Target: a peptidase S24/S26A/S26B/S26C domain-containing protein from Pseudoalteromonas (the sequence may cover only one domain of it).

Target sequence: MLDSNFNKADLYLDLPHGVSGLIEKNKNATFYGIASGRSMEGVGIFDGDLLMIDRSLSVEPGDVIVAVLNGQYVCKIADLKNNLLLSASDEYGPYKLKEGDEFTLEGVVSSSVRMHRGNIKDTI

Starting binder, a 79-residue minibinder and the first parent: DEEDEEDYYIYFERIIGNHLVIRVYERRKGEDALELIIEIDIRTKGKSDEEIEELKEEYKEFFSAFFGGENSKIEFEAE

Every structure and every verdict on binding below comes from computation; nothing here was measured in the laboratory.

## Candidate 1: E39I/R43L

This candidate carried two edits in the binder's strand 3, E39I and R43L. Predicted binding was far weaker, and the parent stayed. In the parent, E39 paired with target R114 backbone to backbone, while its side chain formed a salt bridge with R114 and a hydrogen bond to H116. R43 paired with the backbone of target S110, packed against it, and reached the backbone of V43 with its side chain. The candidate's pose was too uncertain to read new contacts. Both edits swapped a charged side chain for a greasy one, which probably cost polar contacts, but their effects can't be separated.

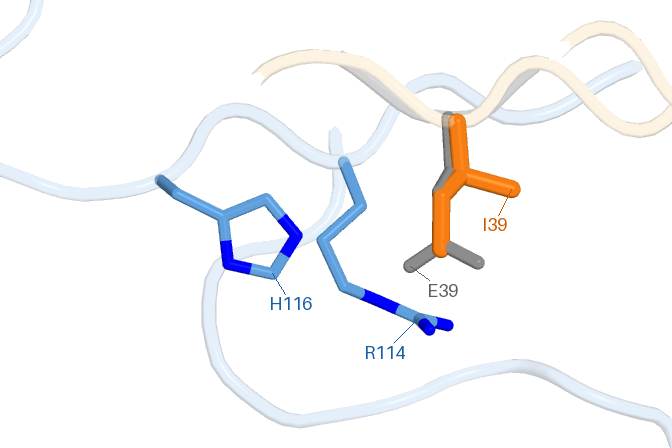
E39I laid onto the parent's pose, with the old side chain in gray, the new one in orange and target residues R114 and H116 in blue. The close-ups each come from a single predicted structure, whose polar contacts are dashed; the text follows the consensus of the predictions, so the two can differ.

## Candidate 2: I37L/E39Q

I37L and E39Q, both in strand 3, were tried together on the same parent. The model rated this pair much less likely to bind, so neither edit was kept. I37 had contributed a backbone pairing with target H116, and E39 its contacts with R114 and H116. No trustworthy pose came back to show what replaced them. I37L keeps a greasy side chain of the same size, whereas E39Q removes a negative charge facing R114. The lost charge is the likelier problem, though the pairing leaves that unproven.

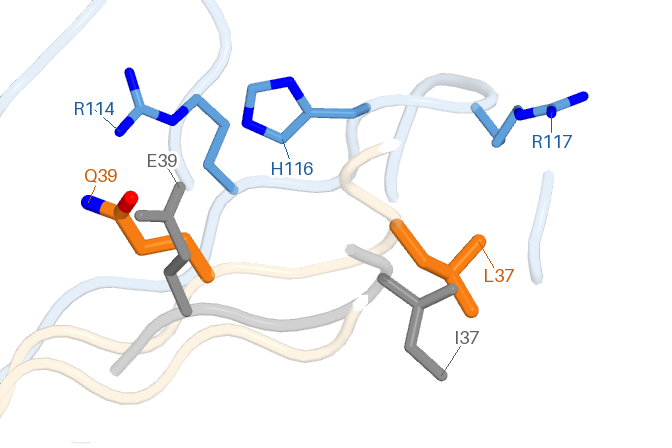
I37L and E39Q in strand 3, near target residues R114, H116 and R117.

## Candidate 3: E39A

Here E39A stood alone. Computed binding went down by a large margin, and the parent was retained. Alanine has neither the charge nor the polar group with which E39 met target R114 and H116. The predicted pose was again too unsure to show which contacts survived. Because this was a single edit, the drop belongs to position 39, and the likeliest reason is the loss of the acidic side chain.

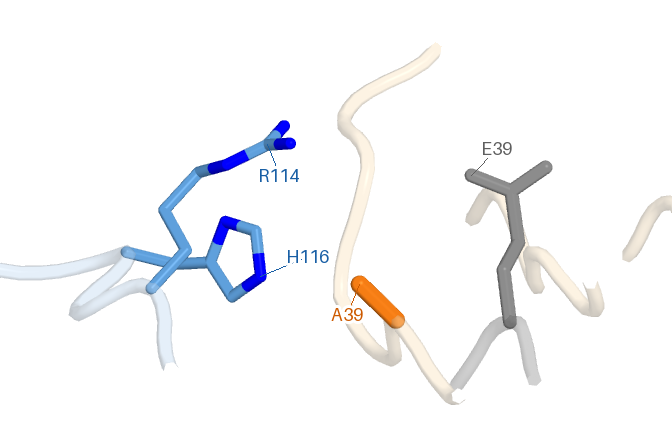
E39A, with target residues R114 and H116.

## Candidate 4: R28N/I42A

This candidate joined R28N, in a loop, to I42A, in strand 3. Predicted affinity fell sharply, and the parent remained in place. R28 had no lasting contact with the target, while I42 packed against target S111. The model could not place the edited binder reliably. Trimming isoleucine to alanine removes greasy bulk, which may have weakened the packing, but R28N was not tested apart from it.

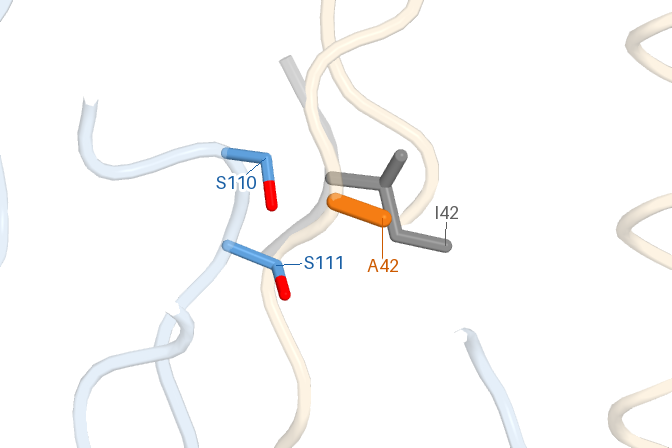
I42A, with target residues S110 and S111.

## Candidate 5: L36K/E58N

L36K, in strand 3, came with E58N, in helix 1. The pair was far less likely to bind, by the model, and was dropped. K36 still packed against target H116, as L36 had, and position 58 stayed only marginally in touch with target K25. The visible loss was at a neighbor: E39 gave up its salt bridge with R114 and its side-chain bond to H116. A new positive charge at 36 may have disturbed that acidic residue, though E58N could also have contributed.

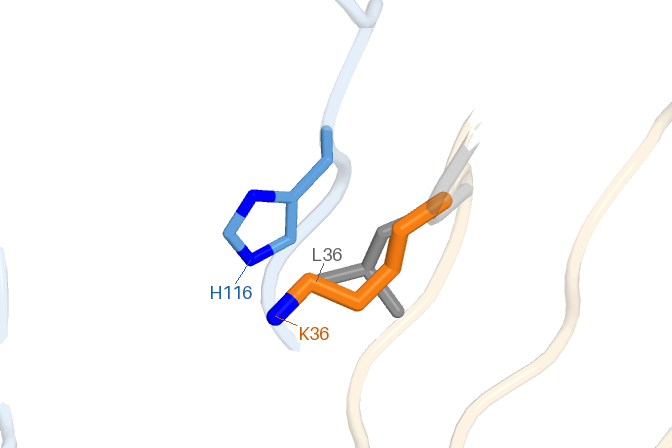
L36K, with target residue H116.

## Candidate 6: R28V/D41N

The edits were R28V in the loop and D41N in strand 3. Computed binding dropped a long way, leaving the parent unchanged. R28 had no steady partner on the target; D41 paired with target S112 through its backbone. No dependable pose was available for the candidate. D41N keeps a similar size but removes a negative charge, a plausible cause that this pair cannot isolate.

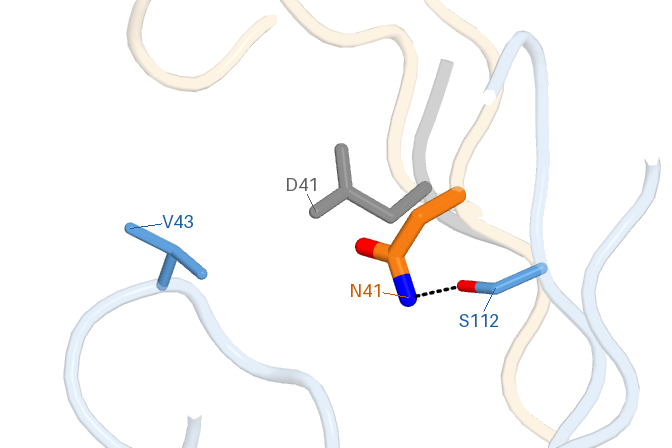
D41N, with target residues V43 and S112.

## Candidate 7: E39K/Y59F

E39K, in strand 3, was combined with Y59F, in helix 1. Predicted binding was much weaker, and the parent carried on. K39 kept the backbone pairing with target R114 but set a positive charge beside that arginine, where E39 had made a salt bridge. F59 packed on target V19, L22 and I23, where Y59 had touched L22 alone. The whole pose shifted: binder D7, Y9 and E26 picked up polar contacts with target K8, while F66 left G18. Repulsion between like charges at 39 probably hurt, and the wider packing at 59 did not make up for it.

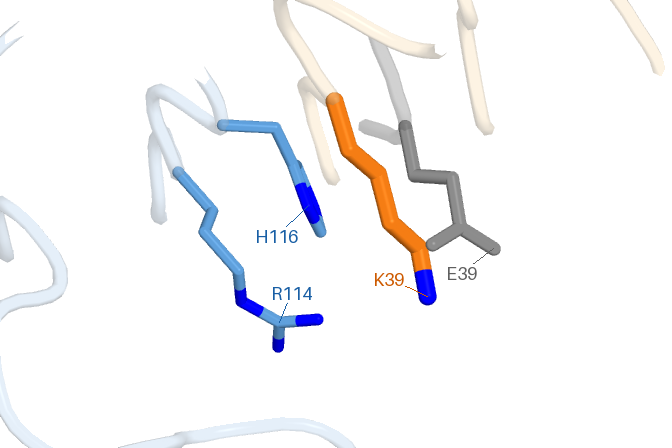
E39K, with target residues R114 and H116.

## Candidate 8: D41Q/R43S

Two strand 3 edits, D41Q and R43S, were made together. The model put this candidate far below the parent for binding, and the parent held. D41 had its backbone pairing with target S112; R43 had its pairing with S110 and its side-chain bond to the backbone of V43. The new pose could not be read with any certainty. Serine is too short to replace arginine's reach, and glutamine lacks aspartate's charge; either loss might matter.

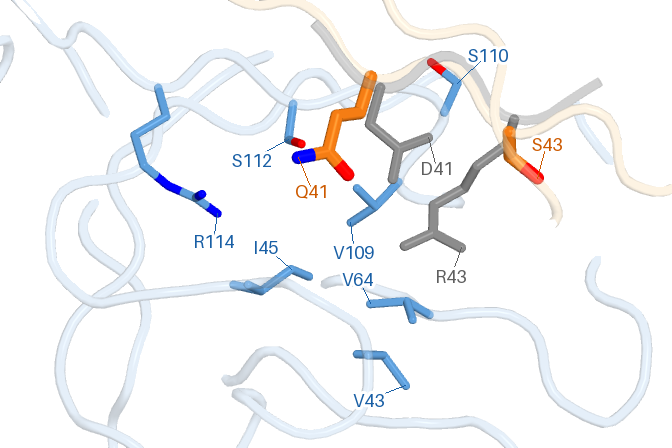
D41Q and R43S, near target residues V43, I45, V64, V109, S110, S112 and R114.

## Candidate 9: F66K

The single edit F66K fell in helix 1. Predicted affinity rose by a large margin, and F66K became part of the new parent. F66 had packed on target G18 and K121; K66 kept G18 but let go of K121. Elsewhere, binder I37 gained packing on target H17, and I38 on H17 and V19. A likely reason is that a flexible, charged side chain suits this spot better than a bulky greasy ring.

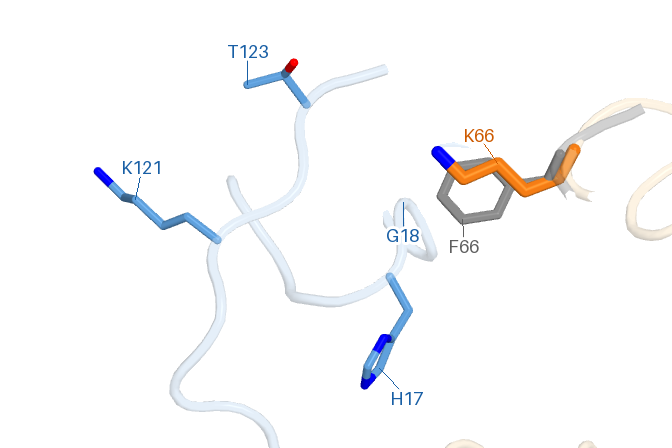
F66K, with target residues H17, G18, K121 and T123.

## Candidate 10: E58S

Building on the F66K parent, this candidate made one helix 1 edit, E58S. It was less likely to bind, by the model, a plain step down, so the parent stood. E58 had only brushed target K25, and S58 had no steady contact at all. The pose also moved, and I37 and I38 lost their packing on H17 and V19. Removing a negative charge near a lysine is a reasonable explanation.

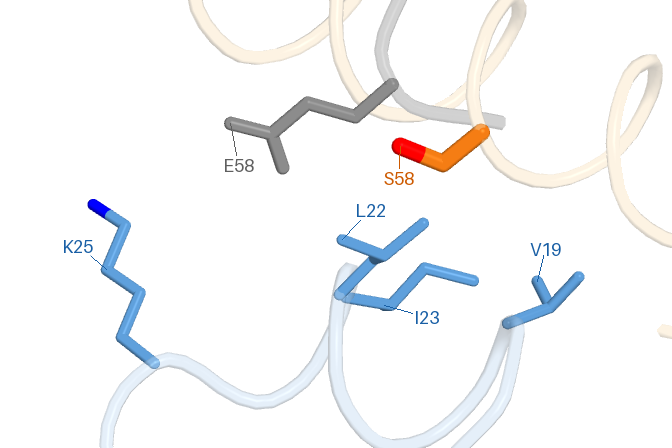
E58S, with target residues V19, L22, I23 and K25.

## Candidate 11: I15Q/E77I

I15Q, in strand 1, and E77I, in strand 4, were introduced together. Computed binding went up plainly, and both edits were carried into the new parent. Neither position touched the target before or after. At the interface, R43 regained its side-chain bond to the backbone of target V43, but lost a salt bridge with D63 and packing on V108, and I42 came away from S111. These mixed changes do not explain the gain, nor can it be assigned to one edit.

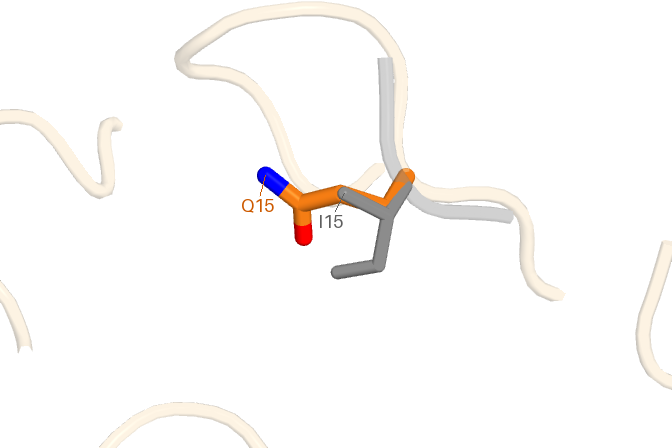
I15Q, with no target residue close enough to be drawn.

## Candidate 12: F63G

F63G changed one residue of helix 1. Predicted binding was far weaker, and the edit was not kept. F63 had packed on target L22; G63, having no side chain, touched nothing. Y59 also lost K25, E39 its bond to H116, and E35 its packing on R117. E26 and R28 gained contacts with R117, and I40 with V19, without compensating. The missing aromatic bulk is the probable cause.

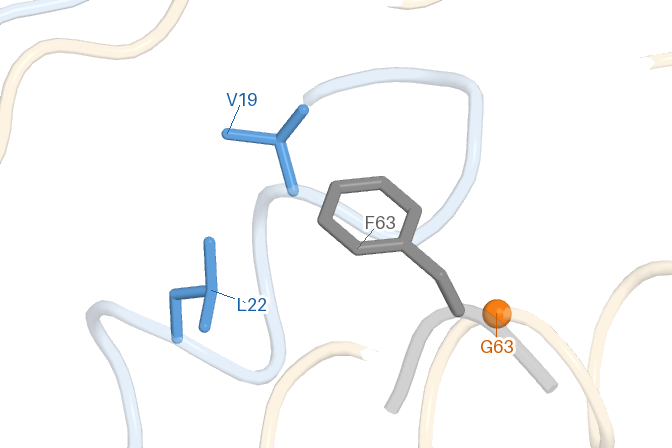
F63G, with target residues V19 and L22.

## Candidate 13: E35R/R43K

Both edits, E35R and R43K, were in strand 3. The model's estimate of binding fell steeply, and the parent remained. R35 still packed on target R117, but now with like charge facing like. K43 kept its backbone pairing with S110 and gained a salt bridge with D63, yet lost the side-chain bond to V43's backbone. K45 lost its own salt bridge with D63, and F63 its packing on L22. Charge repulsion at 35 may be to blame, but R43K is not cleared.

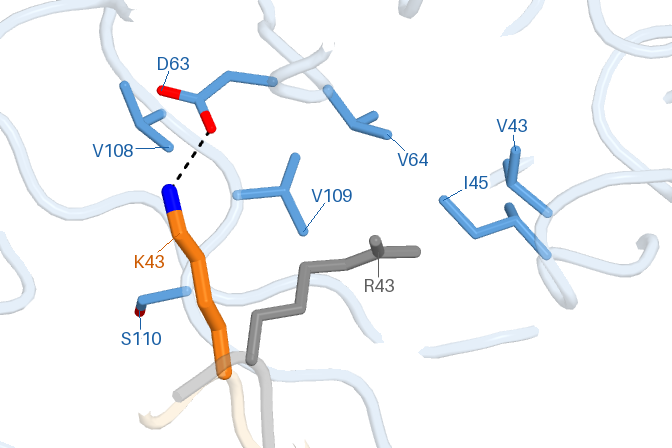
R43K, with target residues V43, I45, D63, V64, V108, V109 and S110.

## Candidate 14: D41N

D41N was now tested by itself. Predicted affinity dropped heavily, and the parent was unchanged. N41 kept the backbone pairing with target S112, so that bond cannot account for the result. R43 gained contacts with D63, V108 and S110, while E39 lost H116, I38 lost V19 and I40 lost L22. The negative charge at 41 seems to matter, although the contacts do not show how.

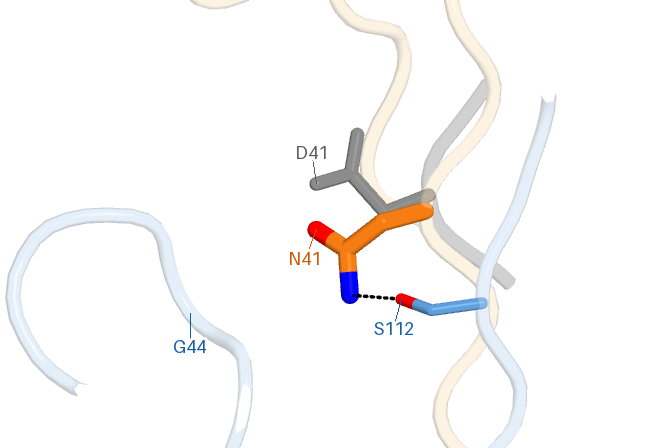
D41N, with target residues G44 and S112.

## Candidate 15: E58D

The edit was E58D, in helix 1. Predicted binding was essentially level with the parent, which was kept. In this parent E58 formed a salt bridge with target K25; D58 met K25 through a backbone hydrogen bond instead, and I42 regained S111. Both side chains are acidic, which may be why so little changed.

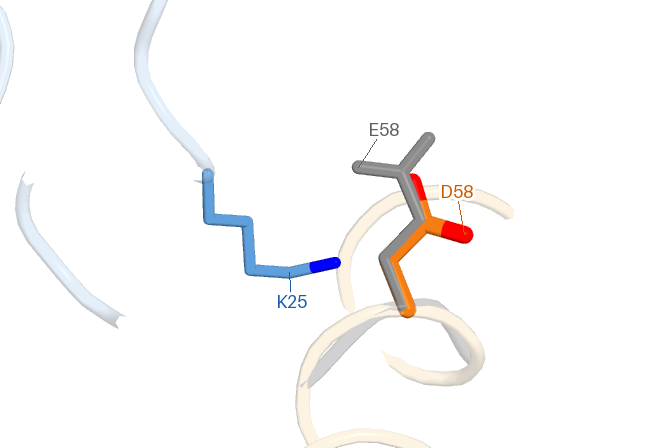
E58D, with target residue K25.

## Candidate 16: F62L

F62L replaced an aromatic residue in helix 1. The candidate was far less likely to bind, by the model, and was set aside. F62 had packed on target V19, G21 and L22; L62 held only L22. I42 and F67 gained packing, on S111 and H17, but E58 lost its salt bridge with K25, I40 lost L22 and E35 lost R117. Leucine's smaller, non-aromatic side chain probably fills this spot less well.

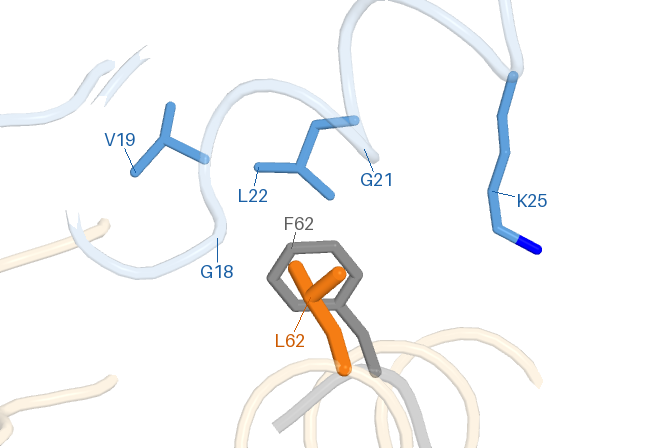
F62L, with target residues G18, V19, G21, L22 and K25.

## Candidate 17: D41L

D41L placed a greasy residue in strand 3. Computed binding fell by a wide margin, and D41 stayed. The parent's D41 paired with target S112 through its backbone, but the candidate's pose was too doubtful to compare. Leucine is close to aspartate in size but uncharged, so the loss again fits a need for negative charge here.

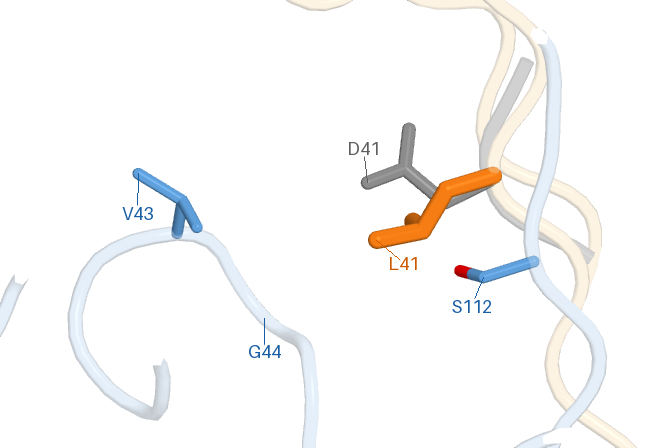
D41L, with target residues V43, G44 and S112.

## Candidate 18: R43M/E58F

R43M, in strand 3, was paired with E58F, in helix 1. Predicted binding was much weaker, and neither edit was adopted. M43 kept its backbone pairing with target S110 and packed on it, but lost the side-chain bond to V43's backbone. F58 packed on K25 where E58 had made a salt bridge. E39 also lost H116, and Y59 lost K25. Both edits gave up a charge, a likely but unseparated cause.

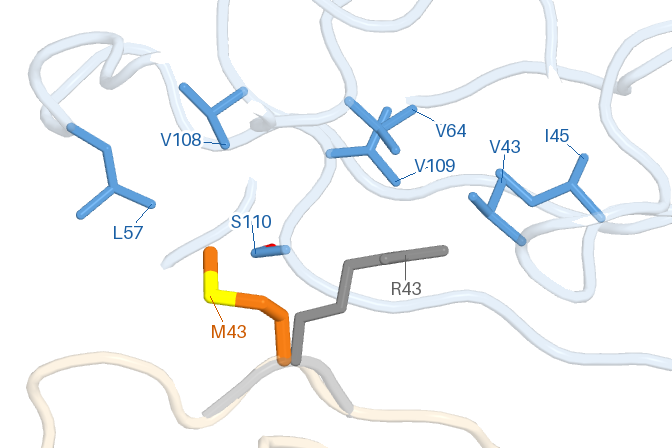
R43M, with target residues V43, I45, L57, V64, V108, V109 and S110.

## The best design

The best design is the parent from candidate 11, carrying F66K, I15Q and E77I. Its predicted binding is far stronger than the starting binder's.

Final sequence: DEEDEEDYYIYFERQIGNHLVIRVYERRKGEDALELIIEIDIRTKGKSDEEIEELKEEYKEFFSAKFGGENSKIEFIAE

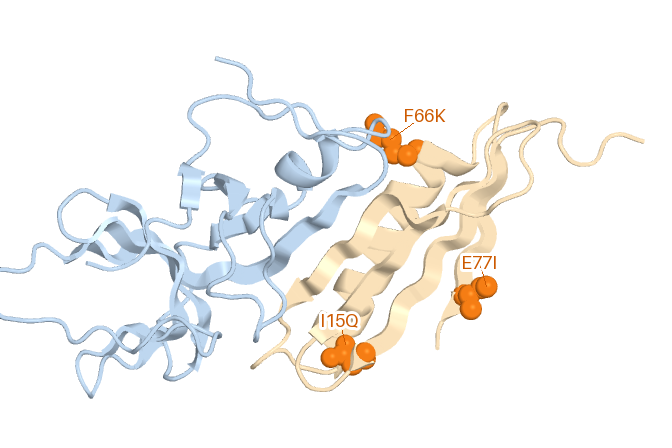
The whole complex, with the target in pale blue, the binder in pale orange and the side chains that differ from the start as orange spheres.

## What this target wants from a binder

The predictions favor a strand like the binder's strand 3, pairing with target S110 to H116 through the backbones of I37, E39, D41 and R43. Pairing alone is not enough: N41 kept its backbone bond and still fared far worse.

Position 39 needs an acid facing R114 and H116; alanine alone was costly, and I, Q and K failed in pairs. Position 41 also favors aspartate, since N and L each failed alone, though its role is unexplained. Arginine is the safest choice at 43, but L, S, K and M were only tried alongside other edits.

On helix 1, keep the aromatic residues at 62 and 63 against the greasy patch around L22. Keep an acid at 58 near K25, where E and D scored alike and serine was worse. At 66, by G18, lysine was much better than phenylalanine.

Avoid placing positive charge against R114 or, more tentatively, R117. I15Q/E77I is worth keeping as a pair, with its benefit unexplained.